# A two-helix minibinder against a nuclear transport factor 2 family protein

The target, a nuclear transport factor 2 family protein from Mesorhizobium: MENLQRKLHMTPQECSRIVKLLEAARINDWDRFKALSDGDFANDQSMREQFDGSRLIIDYDRINLEQQFGFGVNSDGFRLITGRLVPRDDQRQHVILTIYSKNLNDGTFISVWTFHEDLDVSSI

The starting design, a 64-residue minibinder: MSKEKLAKIIYLYLKLLKPPIDGFSKEQKKLIIKSLLKNQYGIEIEDEEIFDEVFDEVLEEVEN

Folding the sequences together gives this model.
Amino acid sequence: MENLQRKLHMTPQECSRIVKLLEAARINDWDRFKALSDGDFANDQSMREQFDGSRLIIDYDRINLEQQFGFGVNSDGFRLITGRLVPRDDQRQHVILTIYSKNLNDGTFISVWTFHEDLDVSSI
Amino acid sequence: MSKEKLAKIIYLYLKLLKPPIDGFSKEQKKLIIKSLLKNQYGIEIEDEEIFDEVFDEVLEEVEN
Repeated sequence: MENLQRKLHMTPQECSRIVKLLEAARINDWDRFKALSDGDFANDQSMREQFDGSRLIIDYDRINLEQQFGFGVNSDGFRLITGRLVPRDDQRQHVILTIYSKNLNDGTFISVWTFHEDLDVSSI
Repeated sequence: MSKEKLAKIIYLYLKLLKPPIDGFSKEQKKLIIKSLLKNQYGIEIEDEEIFDEVFDEVLEEVEN
């Protein structure tokens, strides 16, 4: 019997937006990163600091949306998507990208909530 | 999962992720924490009333 890995089933719109967000981070394009979020950040200065730190950690060559992203909370009409991105330096924690996604009549509202180093709670 | 273990996990998230989540409402913080538990660690919250109770107790403790 094969071990089945949980697969992420993002829509094409969600996948495309996440790819663009990560590319903006890779090239240090804050204005583009911010513009790609349909909703305002909870705190612009905090997100800028998260962006500045997190973008430097990620191994962009190892990004794999199907393996790294999943749904943490699903509800009527919206969901939270979280990605756990591999660091360039094996001694660093993974980076968490949290995306709010809500279905609308004319598309999908996609907004960045958090972009920070992971906190490992598995040993508690 | 026991209430004690849940409380410890919520405490760690609220203390150690404070800068990333500081600007969110209480309800949004709950959603973020539940998403992290489910998606990254496979922990599903089955009893929402217990989660809410523990979250409120821990939040009060962290803020004091």

The site centered on the target's strands, including Gly72, Leu80, Thr82 and Trp113, and extended to its C-terminal tail, with Leu119 and Ile124. The binder's helix 1 lay along the tail, its helix 2 crossed the strands, and a loop joined the two. Below, residues numbered up to 41 are the binder's and higher numbers are the target's.

Every structure and change in binding here was predicted by computer, with nothing measured at the bench. Each trial was built on the baseline, the best design up to that point.

## Helix 2 and the target's strands

Trial 1, p.Leu31Trp, ranked lower than the start. In helix 2, Leu31 had rested against the target's Val73, Phe78 and Trp113. The larger indole left Val73 but also reached Asn74, Arg79, Leu80 and Tyr100. Elsewhere, Ser35 lost Leu80 and Pro20 lost His116, so fitting the ring in may have disturbed the rest of the binder.

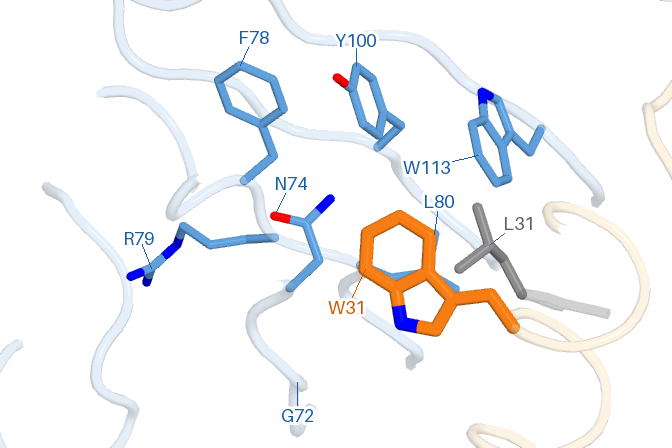
The p.Leu31Trp swap near the target's Phe78, Tyr100 and Trp113, with the old side chain gray, the new one orange and target residues blue. These views use one predicted model apiece and draw its polar contacts as dashes; a bond that most other predictions lack is treated as absent in the text.

In trial 2, p.Lys5Arg, p.Phe24Lys and p.Leu36Phe sharply reduced predicted binding. No reliable complex emerged. Lys5 had held the target's Ile124, the loop's Phe24 had covered Ala42, Trp113 and Thr114, and Leu36 had met Ile96. A charge on that largely nonpolar loop contact was one plausible cost.

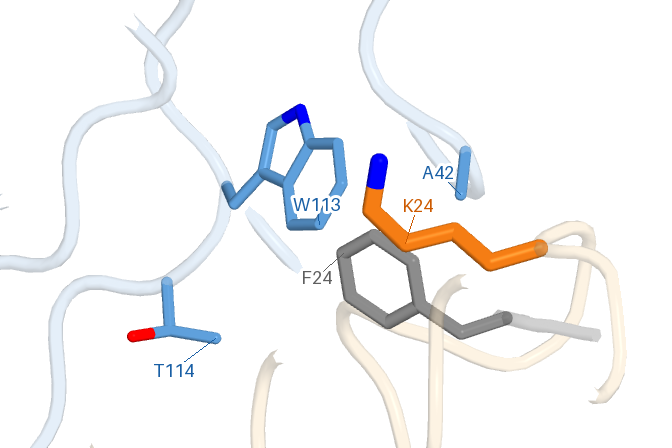
The p.Phe24Lys swap beside the target's Ala42, Trp113 and Thr114.

Trial 3 combined p.Leu12Val, p.Leu31Ala and p.Leu36Ile, and ranked far lower. The binder shifted: position 12 moved from the target's Ile124 to Leu119, and position 36 from Ile96 to Leu80. Ala31 made no lasting contact, suggesting that a methyl group was too short for leucine's patch.

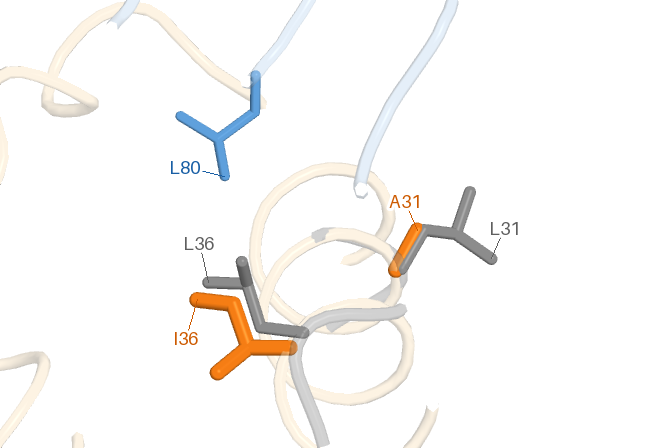
The p.Leu31Ala and p.Leu36Ile swaps near the target's Leu80, with the old binder laid onto the new pose.

The predicted effect of p.Ile9Val, p.Lys38Arg and p.Asn39Lys in trial 4 was strongly negative. Val9 lost the target's Ile124, and Arg38 lost Gly72. Lys39 still lay against Gly70 and Thr82, but without the hydrogen bond to Thr82 that asparagine's short amide had made.

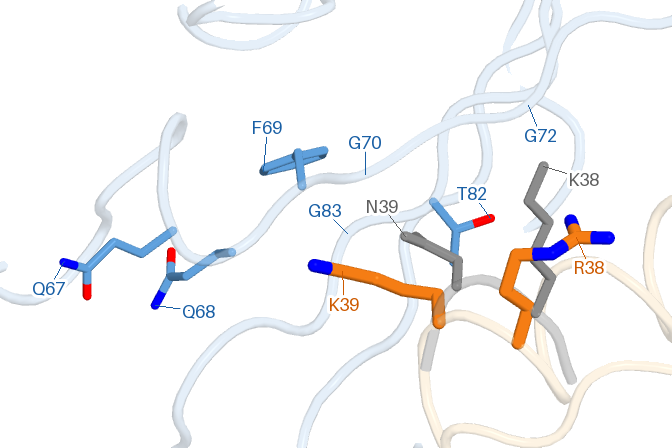
The p.Asn39Lys and p.Lys38Arg swaps by the target's Gly70, Gly72 and Thr82.

## Helix 1 and the target's tail

Trial 5 made the single swap p.Leu12Phe, and predicted binding was reduced. The ring kept leucine's contact with the target's Ile124 and added Leu119. However, Pro20 lost His116, Phe24 lost Thr114 and Leu31 lost Trp113. Extra bulk at the tail may have nudged the binder away from the strands.

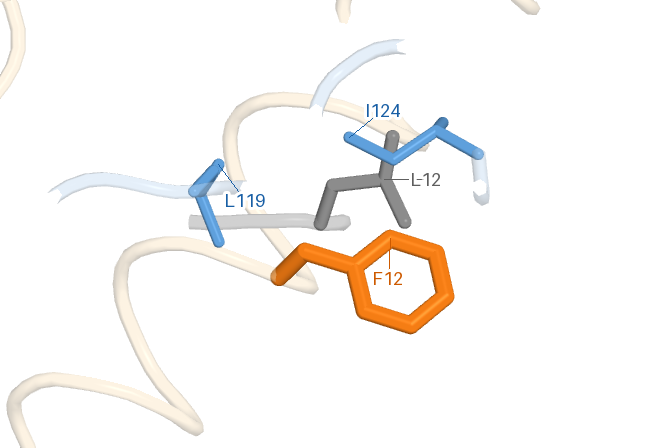
The p.Leu12Phe swap with the target's Leu119 and Ile124.

With p.Leu17Gln, p.Leu31Arg and p.Gln40Trp, trial 6 ranked far lower. The binder could not be placed with confidence. Leu17 in helix 1 had leaned on the target's His116 and Leu119, while Gln40 had only grazed Arg84 and Ile96. Making both Leu17 and Leu31 polar probably sacrificed hydrophobic packing in each helix.

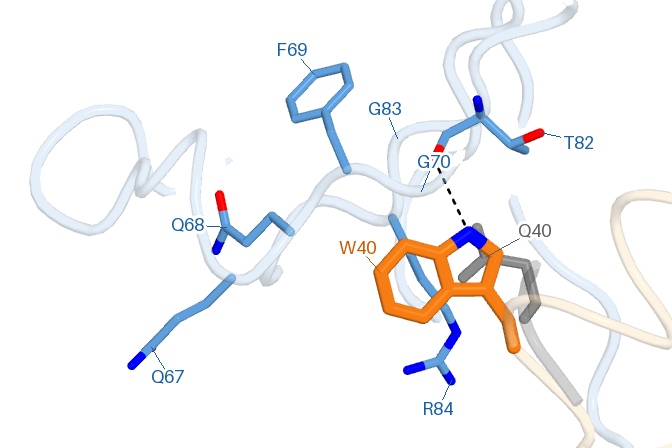
The p.Gln40Trp swap near the target's Thr82, Gly83 and Arg84.

## The surface around the target's Trp113

In trial 7, p.Leu31Val alone had a large negative predicted effect. No dependable pose remained. Valine is hydrophobic too, but it is shorter and less comfortable in a helix, and it may have failed to span the target's Val73, Phe78 and Trp113.

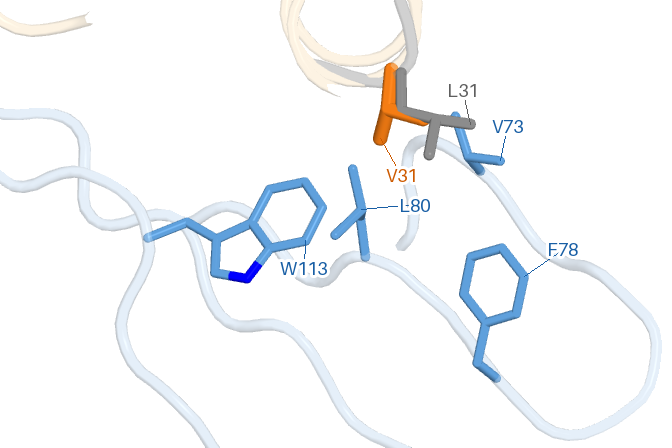
The p.Leu31Val variant laid onto the earlier design's pose, by the target's Val73, Phe78 and Trp113.

Trial 8, p.Ile32Leu, ranked higher and became the baseline. Ile32 in helix 2 had touched only the target's Trp113, whereas leucine also reached Thr98 and Thr114. Moving the branch point away from the backbone probably suited both this surface and the helix. In helix 1, Tyr13 gained a hydrogen bond to Asp118, although the loop's Pro19 lost its backbone bond to Ser46.

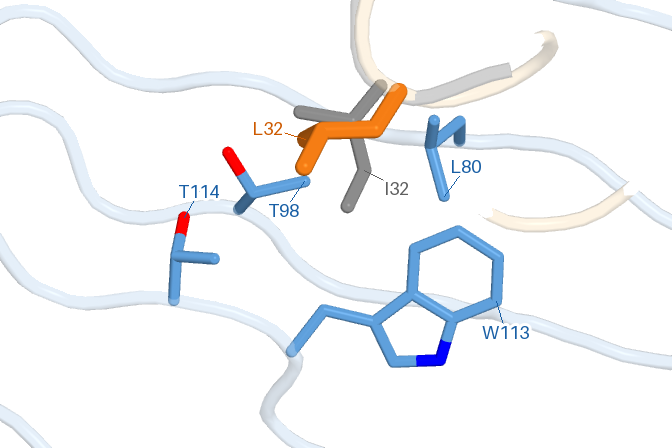
The p.Ile32Leu swap among the target's Thr98, Trp113 and Thr114.

Trial 9 put p.Leu31Trp on this baseline and ranked lower. The indole again left the target's Val73 and spread toward Asn74 and Tyr100. Meanwhile Leu32 lost Trp113, and Ser35 and Lys38 both lost Gly72. The ring's reach seemed to come at its neighbors' expense.

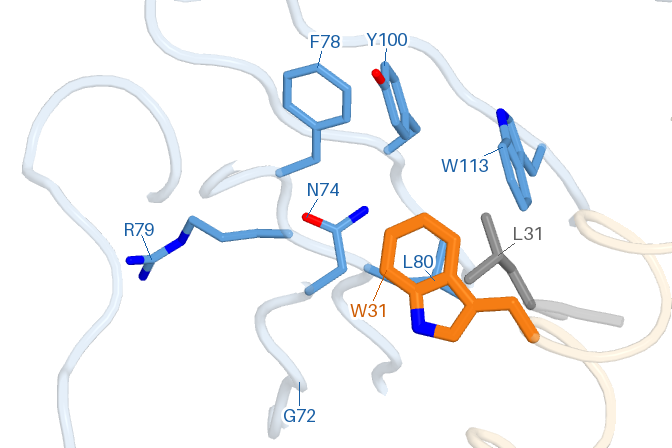
The p.Leu31Trp swap with the target's Gly72, Asn74, Tyr100 and Trp113.

Predicted binding fell steeply in trial 10, with p.Leu16Lys, p.Phe24Val and p.Ser35Met. Lys16 kept the target's Leu119, added His116 and hydrogen-bonded to the Glu117 backbone. The smaller Val24 held Trp113 but lost Ala42. Met35 reached Phe71 while giving up serine's hydrogen bond to Thr82, and may have been too long for the space over Gly72.

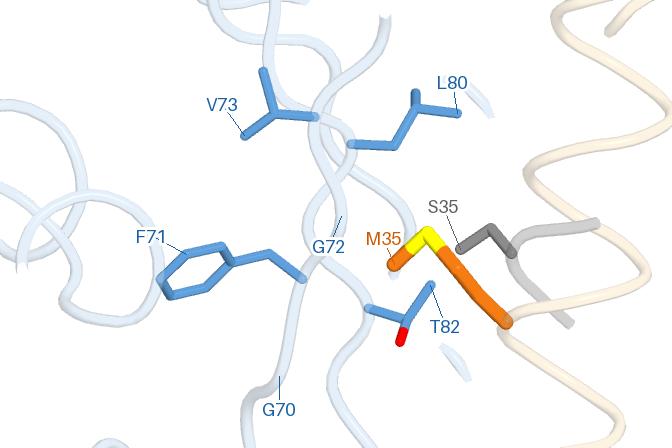
The p.Ser35Met swap over the target's Phe71, Gly72, Leu80 and Thr82.

Trial 11 introduced p.Leu17Asp, p.Leu31Phe and p.Leu32Lys, and ranked far lower. Asp17 replaced packing on the target's His116 with a hydrogen bond. Phe31 left Phe78 and Trp113 for Gly72, Asn74 and Leu80, keeping Val73. Lys32 lay against Leu80, Thr98 and Trp113, where burying a charge was likely costly.

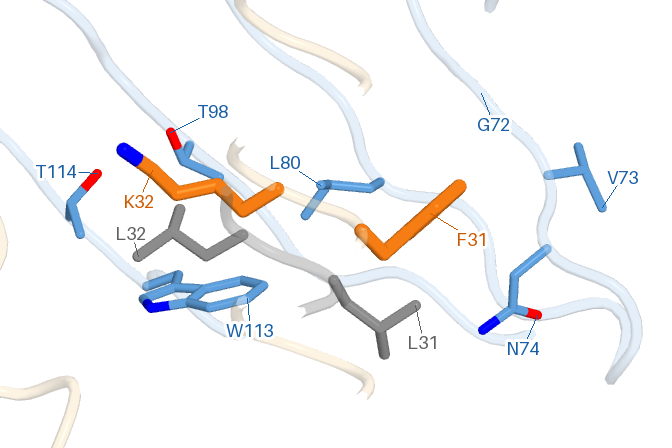
The p.Leu31Phe and p.Leu32Lys swaps near the target's Val73, Leu80, Thr98 and Trp113.

For p.Leu12Phe, p.Phe24Ile and p.Leu31Ala in trial 12, the predicted effect was strongly negative. The complex had no trustworthy arrangement. Position 12 grew against the target's Leu119 and Ile124, while two side chains that had touched Trp113 shrank, probably leaving that ring poorly covered.

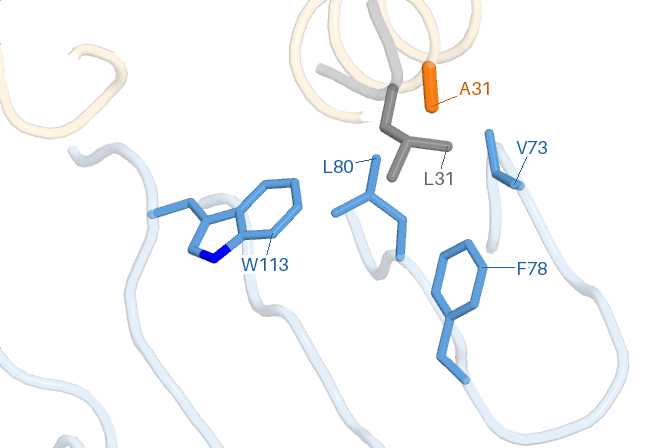
The p.Leu31Ala swap by the target's Val73, Phe78 and Trp113.

Trial 13, p.Leu32Gly, greatly reduced predicted binding. The binder's position became uncertain. Glycine removed the side chain that had met the target's Thr98, Trp113 and Thr114, and it may also have loosened helix 2.

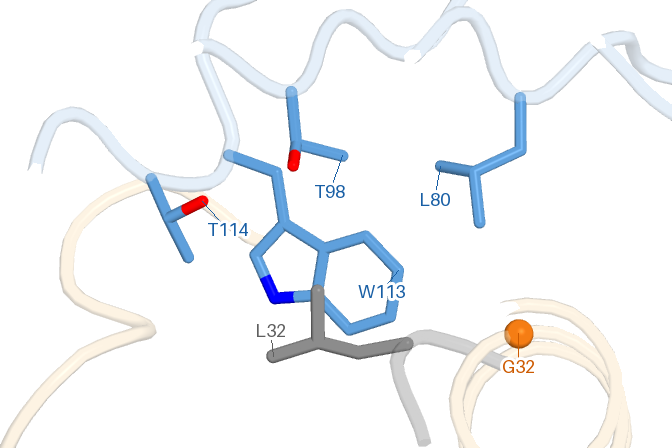
The p.Leu32Gly swap beside the target's Thr98, Trp113 and Thr114.

## The rim and the connecting loop

Trial 14 brought p.Lys8Glu, p.Pro19Asp and p.Tyr41Gln, and predicted binding improved. All three were carried forward. Glu8 in helix 1 settled against the target's Ile124, where lysine had made no stable contact. Asp19, like proline, only brushed Ser46, and now Asn43 too. At the end of helix 2, Gln41 packed on Val121, which tyrosine had merely skimmed. These modest changes did not reveal which swap mattered.

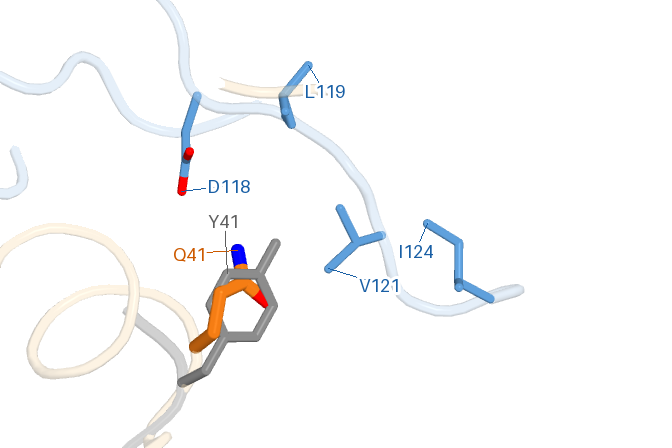
The p.Tyr41Gln swap by the target's Asp118, Leu119, Val121 and Ile124.

In trial 15, p.Tyr13His, p.Leu17Phe and p.Leu32Arg ranked far lower. No convincing pose was found. Tyr13 had hydrogen-bonded to the target's Asp118, and Leu17 had fitted against Thr114 and His116. Arg32 brought a large, charged group to leucine's place by Thr98 and Trp113, a likely mismatch.

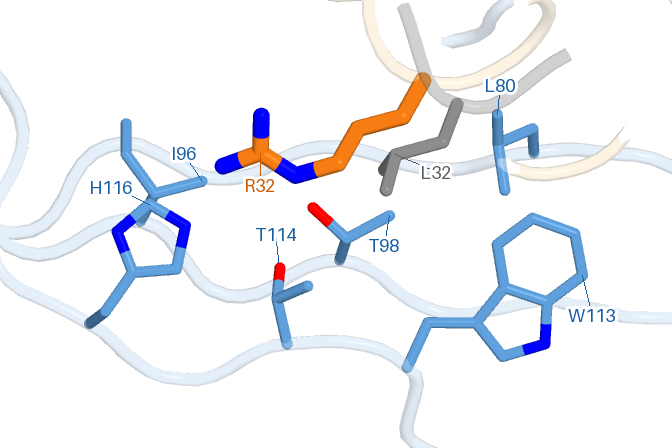
The p.Leu32Arg swap near the target's Leu80, Thr98 and Trp113.

Trial 16, with p.Asp19Pro, p.Gln28Glu and p.Leu31Trp, had a large negative predicted effect. The restored Pro19 stayed marginal, and Glu28 touched the target's Trp113 as glutamine had, though now with a charge. Trp31 left Val73 for its broad patch around Phe78. Ser35 lost Gly72, and Lys38 lost a hydrogen bond to the Phe71 backbone.

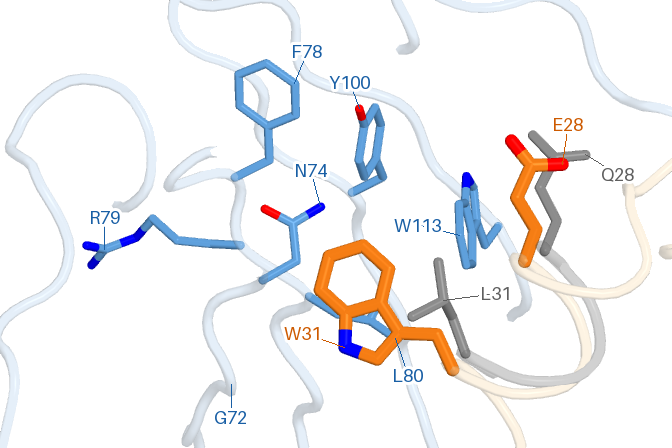
The p.Leu31Trp and p.Gln28Glu swaps near the target's Phe78, Tyr100 and Trp113.

Predicted binding dropped sharply with p.Lys5Leu, p.Leu12Ile and p.Asp19Glu in trial 17. Leu5 lost lysine's faint touch on the target's Ile124, Ile12 lost both Leu119 and Ile124, and Glu8 let go too. Glu19 met Asn74 rather than Asn43 and Ser46, suggesting a displaced binder, and Asn39 lost its hydrogen bond to Thr82.

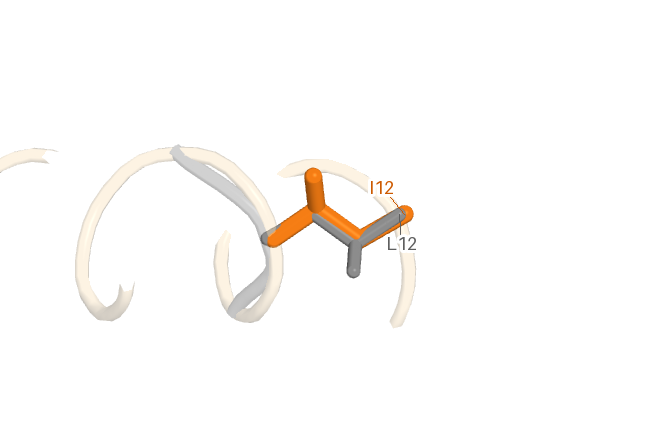
The p.Leu12Ile swap, with the old binder laid onto the new pose and no target residue close enough to draw.

## Helix 2 over the target's Phe78 and Leu80

Trial 18 tested p.Leu31Trp alone, and predicted binding was essentially unchanged, so the baseline stood. Leucine had touched the target's Val73 and Phe78. Tryptophan dropped Val73 but added Asn74, Arg79, Leu80, Tyr100 and Trp113, while Lys38 lost its bond to Phe71. This suggested that the drop in trial 16 depended on the accompanying swaps.

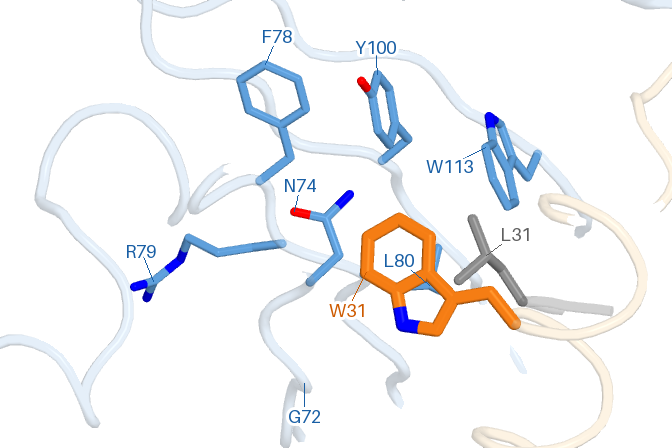
The p.Leu31Trp swap among the target's Asn74, Phe78, Leu80, Tyr100 and Trp113.

Trial 19 joined p.Asp22Ser, p.Leu31Trp and p.Ser35Val, ranked higher and became the baseline. The loop's Ser22 grazed the target's Ala42 and Asn43, where aspartate had made no lasting contact. Trp31 covered its broad patch and this time kept Val73. Val35 met Gly72 and Leu80 as serine had, but with a nonpolar surface. Leu32 gained Leu80, and Gln40 and Gln41 formed hydrogen bonds to Thr82 and Asp118. Since tryptophan alone had been neutral, the gain apparently needed one or both of the other swaps.

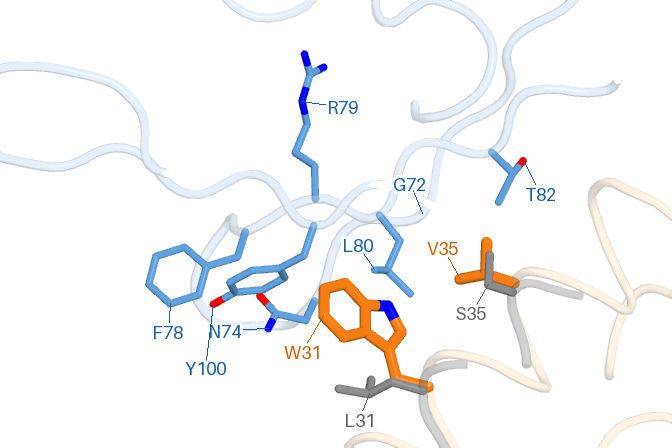
The p.Leu31Trp and p.Ser35Val swaps over the target's Gly72, Phe78, Leu80 and Tyr100.

## The whole interface

The best design came from trial 19 and ranked far higher than the start, with a confidently predicted interface. It carried p.Lys8Glu, p.Pro19Asp, p.Asp22Ser, p.Leu31Trp, p.Ile32Leu, p.Ser35Val and p.Tyr41Gln.

Its sequence: MSKEKLAEIIYLYLKLLKDPISGFSKEQKKWLIKVLLKNQQGIEIEDEEIFDEVFDEVLEEVEN

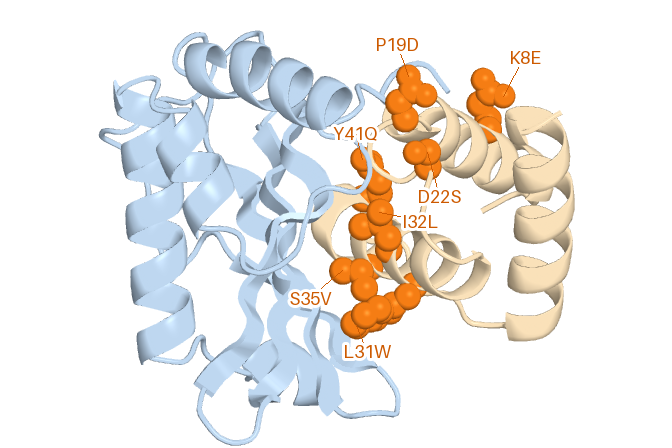
The final complex, with the target pale blue, the binder pale orange and side chains that differ from the start as orange spheres.

The predictions favored a hydrophobic center on helix 2. Binder position 32 did best with leucine against the target's Trp113, the only gain traced to a single swap. Position 31 needed reach toward Val73 and Phe78: leucine served, and tryptophan came out ahead only alongside Ser22 and Val35. Compact side chains suited position 35, over Gly72 and Leu80.

Around that center, the favored design kept Phe24 on the target's Ala42 and Trp113, Leu17 on His116, and Leu12 on Leu119 and Ile124. Neutral polar groups supplied hydrogen bonds, from Asn39 and Gln40 to Thr82, and from Tyr13 and Gln41 to Asp118.

The predictions argued against valine at binder position 31, glycine at 32 and phenylalanine at 12, each tested alone. Charges at 24, 31 or 32 also fared badly, though only in combined swaps. Wider contact at one position was not enough when the rest of the interface lost its fit.